Student: What is the starting design, and how does it sit on its target?

Tutor: It is a nanobody modelled against a mostly helical patch of a bacterial response regulatory domain-containing protein. Every structure and binding outcome here is computed from models of the complex, not measured.

Student: These are the sequences, each numbered straight through, without antibody numbering.

Target: MGIESVKPKLIIVDDEALICEIYSEYFSQNGFDVFTANSVIEAIKIIKAKNPDIILSDVVMPVQDGFNLFEKVQLYNPSTPFVFMTGYEQDKRILKRLAKIGKKCITKPIRLDKLLELIKSEIKE

Starting nanobody: QVQLQESGGGLVQAGGSLRLSCAASGSIIGFVAITWYRQAPGKQREWVATMFSSGRLKYASSVEGRFTLSRDNAKNTVYLQMNSLKPEDTAVYYCNLYDGYGEYWGQGTQVTVSS

In silico complex, binder last:
């Protein structure tokens, strides 16, 4: 019959716009409908409008960080899979907060093929 | 390990053209993004243009319409064609390759645009 047209929706949240573009190109080529945001405020607008299947967010961002985003998403839709990224794996404050909330955090730099595997696994039932 | 070498810089009058080359020591077919940056003396490094593995090209607004990216896979080389050059384009131009695991940088090539 026809080609299946439903793609999982991924939002990538990172204040570095080029990083968002690079990741967006990669995931779009790998079967995702991808949205990007460069701030928590922008991300919340898109999340409410698009209802993504998974959120990938940098931890450290100016003004509001990835933990602020996570808290707002929990109030809106606590079932949405949420994955953190950080380049600050050695920062014990960040590690302690991540352990408390029990969400996966990926250390940058990361192999994109491994990130793809993780993202796919997070959206499966 | 990929090594990058930029070339094609030099002195040119305003309105002139230069073509920069970024030659890789290995295949560029597996890249995720190849990016040109530039840095003028006393200023922060500035993004110029990116070629994505999909073939999509993106340019900074300051160079769009004047600069063109292209590649030659057989020579493992990416080109930046720079037309209608302005004194504001004076900088050291750097090539960056992201292969999905790491970044590689060239040493840079000087472009000087005289008025």
């Amino acid at each position: 019959m026809g080609i299946e047209s439903v793609k999982p929706k991924l939002i990538i949240v990172d204040d570095e716009a080029l990083i968002c573009e690079i990741y967006s190109e990669y995931f779009s080529q790998n079967g995702f409908d991808v949205f990007t945001a460069n701030s928590v405020i922008e991300a919340i607008k898109i999340i409410k409008a698009k209802n993504p299947d998974i959120i990938l967010s940098d931890v450290v961002m100016p003004v509001q960080d990835g933990f602020n985003l996570f808290e707002k998403v929990q109030l809106y839709n606590p079932s949405t899979p949420f994955v953190f990224m950080t380049g600050y794996e050695q920062d014990k404050r960040i590690l302690k907060r991540l352990a408390k909330i029990g969400k996966k955090c990926i250390t940058k730099p990361i192999r994109l093929d491994k990130l793809l595997e993780l993202i796919k696994s997070e959206i499966k039932e | 390990q990929v090594q990058l070498q930029e070339s094609g810089g030099g002195l040119v009058q305003a309105g002139g053209s230069l073509r920069l080359s970024c030659a890789a020591s290995g295949s560029i077919i597996g890249f995720v993004a190849i990016t040109w940056y530039r840095q003028a003396p006393g200023k922060q490094r500035e993004w110029v243009a990116t070629m994505f593995s999909s073939g999509r090209l993106k340019y900074a607004s300051s160079v769009e319409g004047r600069f063109t990216l292209s590649r030659d896979n057989a020579k493992n080389t990416v080109y930046l064609q720079m037309n209608s050059l302005k004194p504001e384009d004076t900088a050291v131009y750097y090539c960056n390759l992201y292969d999905g695991y790491g970044e590689y940088w060239g040493q840079g090539t000087q472009v000087t645009v005289s008025s």

Which residues meet?

Tutor: In the binder's CDR2, Phe52 lies against the target's Glu21, Ile22 and Glu25, and Thr50 against Leu18. Ser53 hydrogen-bonds to Gln29 and Ser54 to Glu25. Arg56 forms salt bridges with Glu21 and Glu25, and Lys58 with Glu21. In CDR1, Val32 touches the target's Leu112 and Ala33 its Ile22. In CDR3, Tyr98 rests on the target's Ile22 and Leu112, Gly100 makes a backbone hydrogen bond with Leu112, and Tyr101 leans on Arg111.

Student: Each variant is compared with the parent, the best design so far. What do the binder changes S54L and Y98F do?

Tutor: The variant ranks far lower, with no reliable pose. Leucine cannot keep Ser54's side-chain hydrogen bond to the target's Glu25, while phenylalanine keeps Tyr98's ring without its hydroxyl. Either loss could matter.

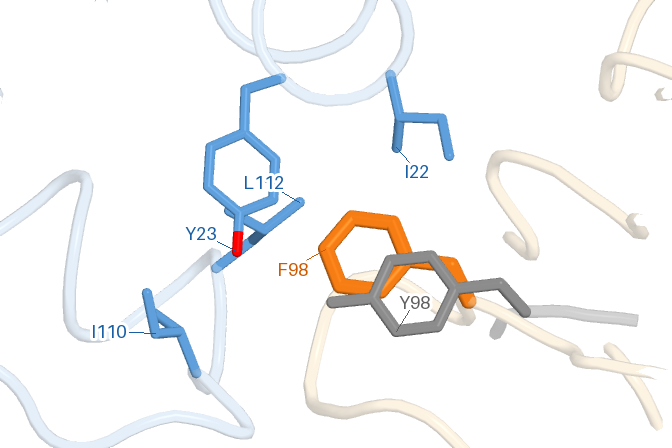
Y98F near the target's Ile22, Tyr23, Ile110 and Leu112, with the old side chain gray, the new one orange and target residues blue. The close-ups each come from a single predicted structure, whose polar contacts are dashed; only those that persist from model to model count as bonds in the text.

Student: And R56L?

Tutor: The modelled interaction gets much weaker, and the binder has no convincing placement. Arg56 pairs with the target's Glu21 and Glu25, so a neutral, greasy leucine probably leaves that acidic patch short of a partner.

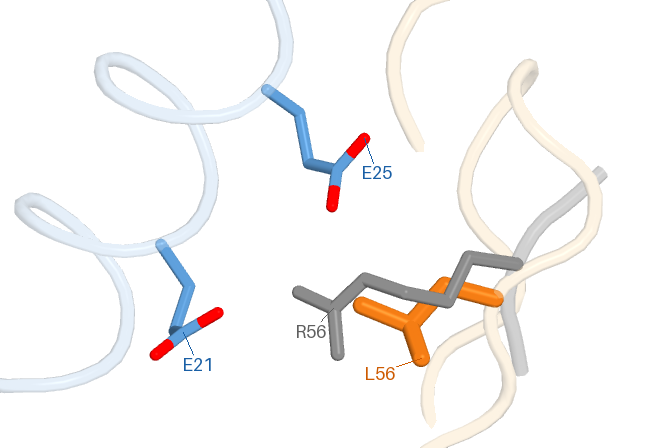
R56L beside the target's Glu21 and Glu25.

Student: What about S54K with Y98S?

Tutor: It comes out behind in the prediction. Lys54 still hydrogen-bonds to the target's Glu25, through a backbone bond, and the binder's Val32 and Ser53 gain contacts there. But Ser98 hardly reaches Ile22 and Leu112, which the tyrosine covers. Lost hydrophobic packing is a plausible cause, though neither change is isolated.

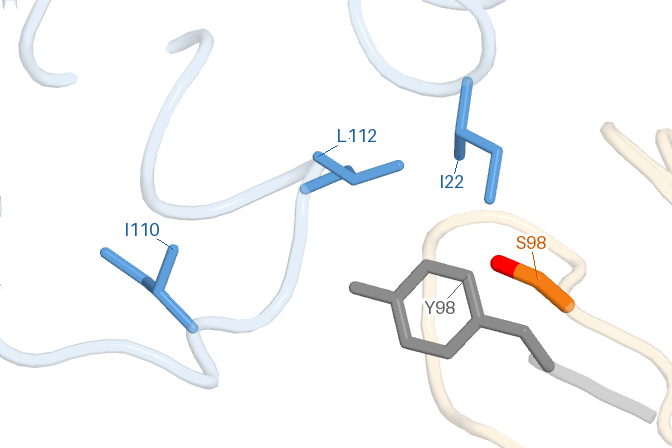
Y98S with the target's Ile22, Ile110 and Leu112.

Student: How does F52Y fare?

Tutor: It is far inferior by the score and has no dependable pose. Phe52 fits against the target's Ile22 between Glu21 and Glu25; an added hydroxyl may be hard to accommodate in that arrangement.

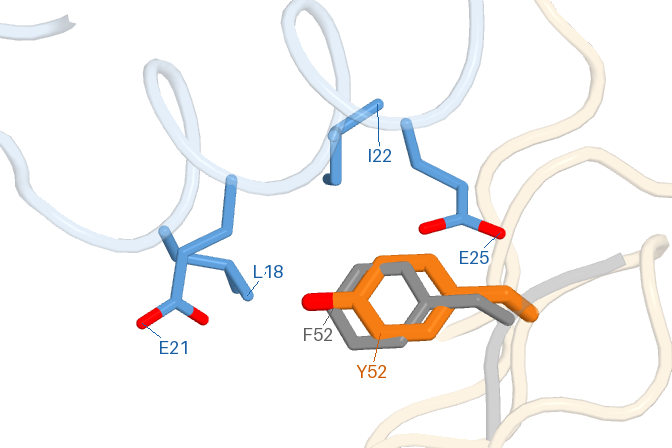
F52Y among the target's Leu18, Glu21, Ile22 and Glu25.

Student: R56P together with Y101F?

Tutor: The pair is predicted to be very damaging, leaving the placement uncertain. Proline removes Arg56's salt bridges and constrains the backbone, while phenylalanine drops the hydroxyl from the ring beside the target's Arg111. R56L suggests that losing the arginine could be enough.

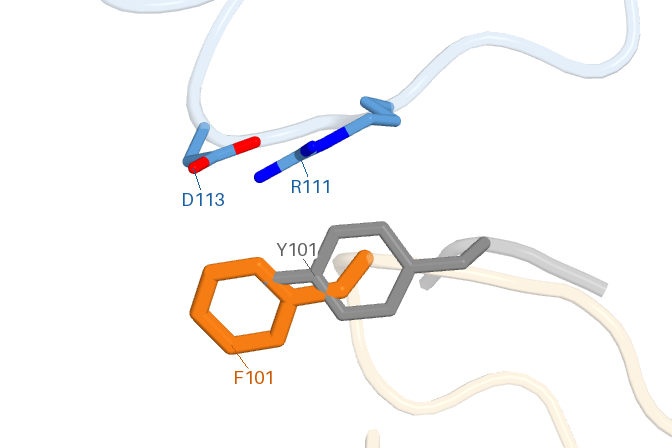
Y101F near the target's Arg111 and Asp113.

Student: What happens with A33S and F52L?

Tutor: This variant ranks lower, without a trustworthy pose. Both original residues touch the target's Ile22. Serine adds polarity and leucine removes the flat ring, so either might disturb that nonpolar contact.

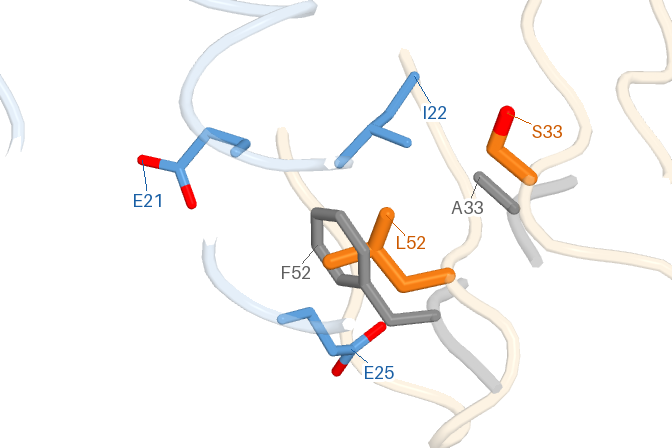
A33S and F52L by the target's Glu21, Ile22 and Glu25.

Student: And F52A alone?

Tutor: It is predicted to be tolerated, ranking about level with the parent, which stays. However, the binder sits differently: Ala52 only grazes the target's Glu16, and the ring's contacts with Glu21, Ile22 and Glu25 are gone. The tie therefore doesn't show that the original pose can spare the ring.

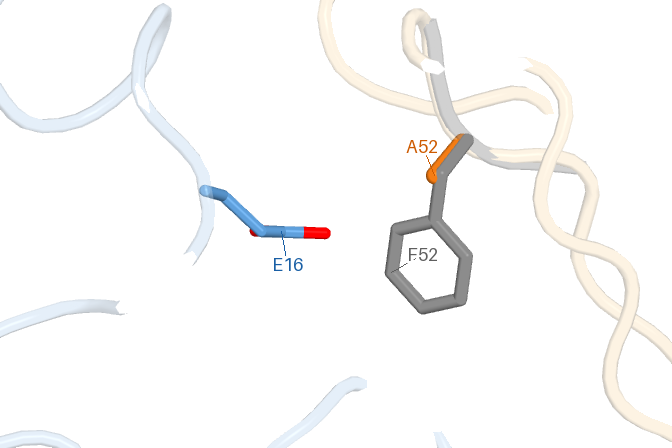
F52A near the target's Glu16, with the old binder laid onto the new pose.

Student: What of F52N with K58Y?

Tutor: The modelled interaction gets weaker, and no clear pose emerges. A small polar amide replaces Phe52's ring, and tyrosine cannot make Lys58's salt bridge to the target's Glu21. Their effects can't be separated.

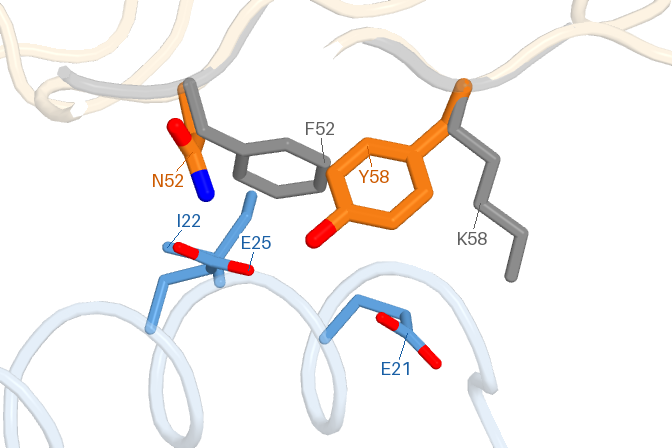
F52N and K58Y laid onto the parent's pose, with the target's Glu21, Ile22 and Glu25.

Student: F52H and Y101V?

Tutor: They come out far behind, with the pose unresolved. Histidine offers the target's Ile22 a more polar ring than Phe52 does, and valine has less reach toward Arg111 than Tyr101. Either could contribute.

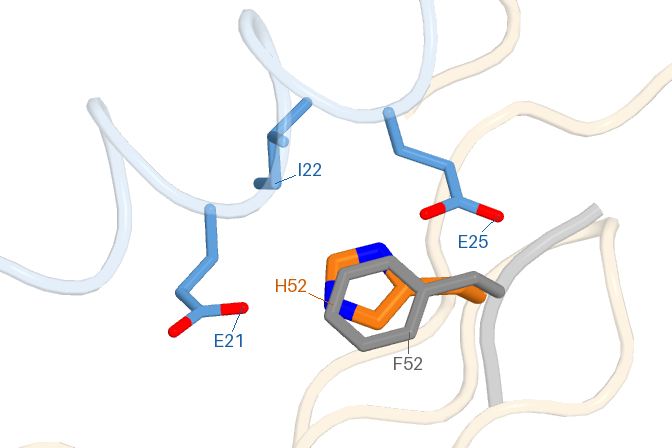
F52H against the target's Glu21, Ile22 and Glu25.

Student: What if Y101V is paired with S54Q?

Tutor: That ranks far lower too, again without a credible placement. Glutamine can hydrogen-bond, but may be too long to meet the target's Glu25 as Ser54 does. Val101 is shared with the previous variant, yet never appears alone, so its role is uncertain.

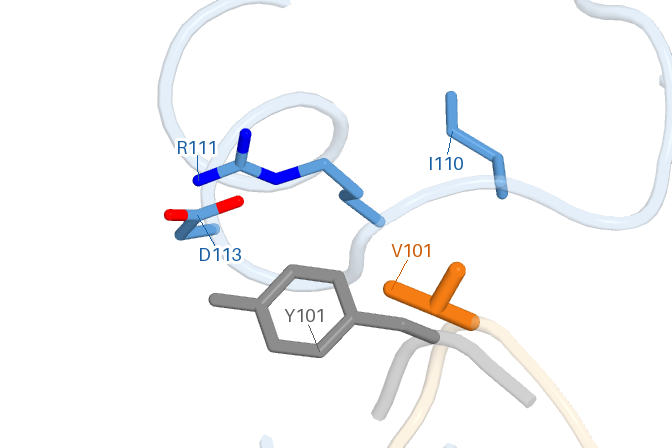
Y101V laid onto the parent's pose, near the target's Ile110, Arg111 and Asp113.

Student: How about T50Q?

Tutor: By the score it is far inferior, and the model cannot place it reliably. Compact Thr50 sits against the target's Leu18, where a longer, polar side chain may fit poorly.

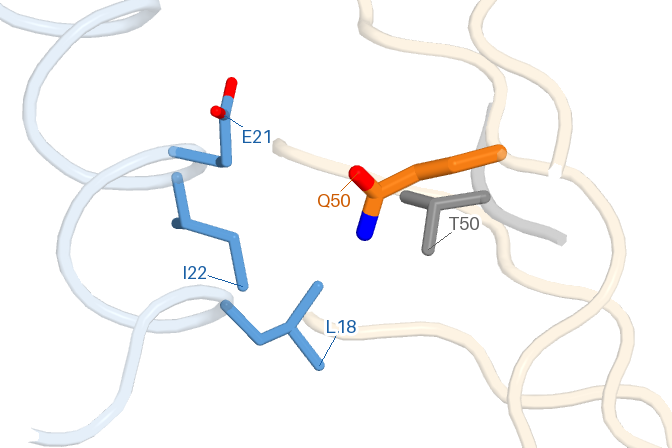
T50Q with the target's Leu18, Glu21 and Ile22.

Student: And T50W with Y101S?

Tutor: The modelled interaction weakens greatly, with no settled pose. Tryptophan brings much more bulk toward the target's Leu18, and serine removes the ring beside Arg111. Both replacements for Thr50 are larger, hinting at limited room, though Y101S clouds this case.

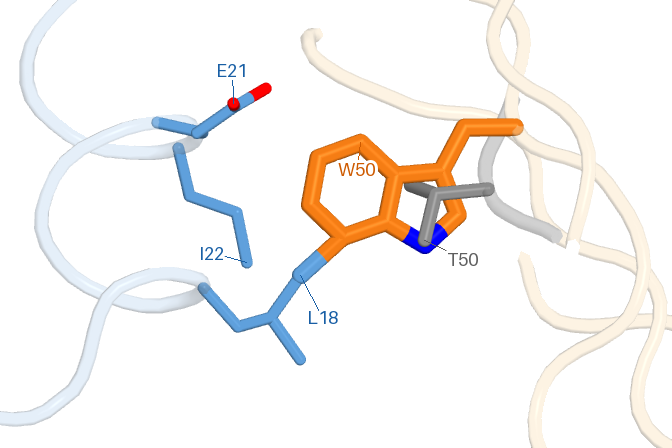
T50W with the target's Leu18, Glu21 and Ile22.

Student: What does S54Y do?

Tutor: It is predicted to be damaging, and its pose is doubtful. Tyrosine keeps a hydroxyl but holds it much farther out, probably too far to reproduce Ser54's hydrogen bond to the target's Glu25.

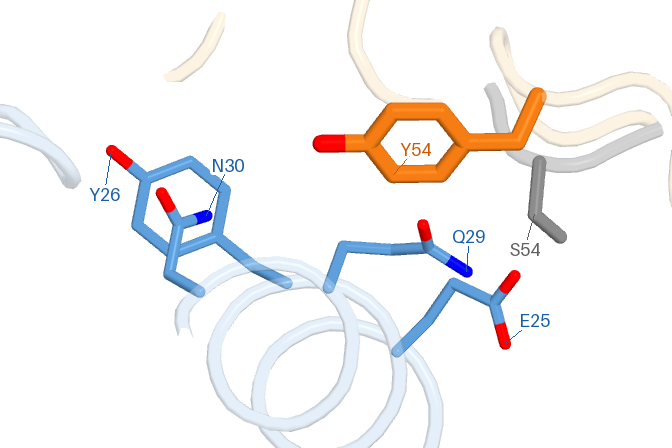
S54Y near the target's Glu25, Tyr26, Gln29 and Asn30.

Student: And Y101R?

Tutor: It comes out ahead in the prediction and becomes the parent. The local contacts don't explain why: tyrosine's packing against the target's Arg111 gives way to a positive charge near another, normally unfavorable. Elsewhere, the binder's Val32 gains contact with Ile22 and Glu25, and Ser53 a backbone hydrogen bond to Glu25. The binder may sit better overall, although similar gains accompany the lower-ranked S54K and Y98S variant.

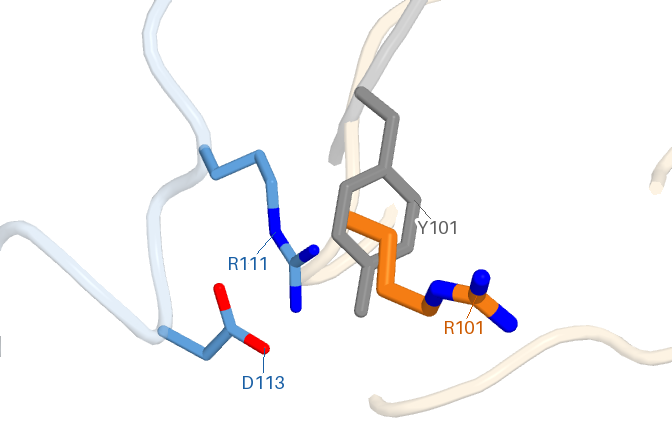
Y101R beside the target's Arg111 and Asp113.

Student: On that parent, what do Y98W and G100A do?

Tutor: The variant is superior by the score, and both changes carry forward. In this parent Tyr98 touches only the target's Ile22, whereas Trp98 spans Ile22, Tyr23 and Leu112. Ala100 keeps the parent's backbone hydrogen bonds with Leu112 and Asp113 and adds packing against Tyr26. The binder's Arg101 now also rests on Arg111. Fuller coverage of nonpolar surface probably helps, but neither change can be credited alone.

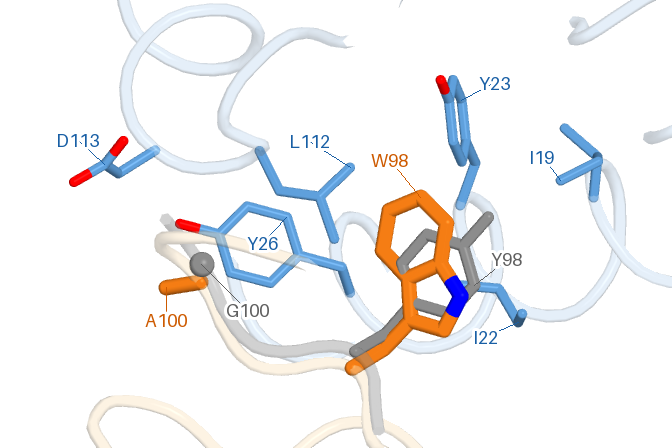
Y98W and G100A among the target's Ile19, Ile22, Tyr23, Tyr26, Leu112 and Asp113.

Student: What about F52M?

Tutor: It ranks lower than the new parent. Met52 keeps contact with the target's Glu21 and Glu25 but loses Ile22, while the binder's Trp47 picks up Leu18. The flexible chain seems to cover Ile22 less well than the ring.

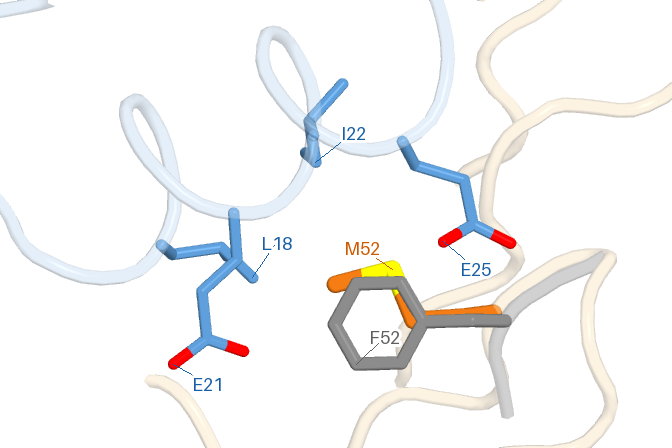
F52M with the target's Leu18, Glu21, Ile22 and Glu25.

Student: Which design is best overall?

Tutor: The one carrying Y98W, G100A and Y101R. It ranks far higher than the start, and its predicted interface is moderately confident.

Final nanobody: QVQLQESGGGLVQAGGSLRLSCAASGSIIGFVAITWYRQAPGKQREWVATMFSSGRLKYASSVEGRFTLSRDNAKNTVYLQMNSLKPEDTAVYYCNLWDARGEYWGQGTQVTVSS

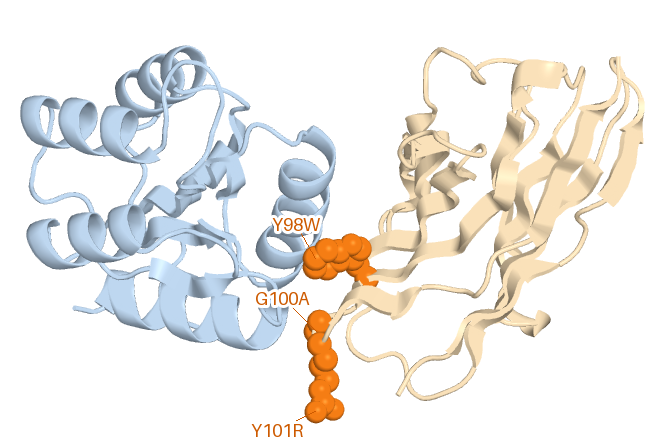
The final complex, with the target pale blue, the binder pale orange and the side chains that differ from the start as orange spheres.

Student: So what does this target want from a binder?

Tutor: The predictions favor polar partners for its acidic patch and nonpolar cover beside it. The binder's Arg56 and Lys58 supply positive charge for the target's Glu21, with Arg56 also reaching Glu25. Small Ser53 and Ser54 hydrogen-bond to Glu25, and Ser53 to Gln29. The target's Ile22 is covered by Val32, Ala33 and Phe52, and Leu18 by compact Thr50.

In CDR3, they favor a large aromatic at 98 across the target's Ile22, Tyr23 and Leu112, together with alanine at 100, touching Tyr26 while its backbone pairs with Leu112 and Asp113. Arginine is preferred at 101, for unclear reasons.

They argue against removing Arg56's charge, enlarging 50 or 54, or replacing Phe52 in this pose, and more tentatively against shrinking 98.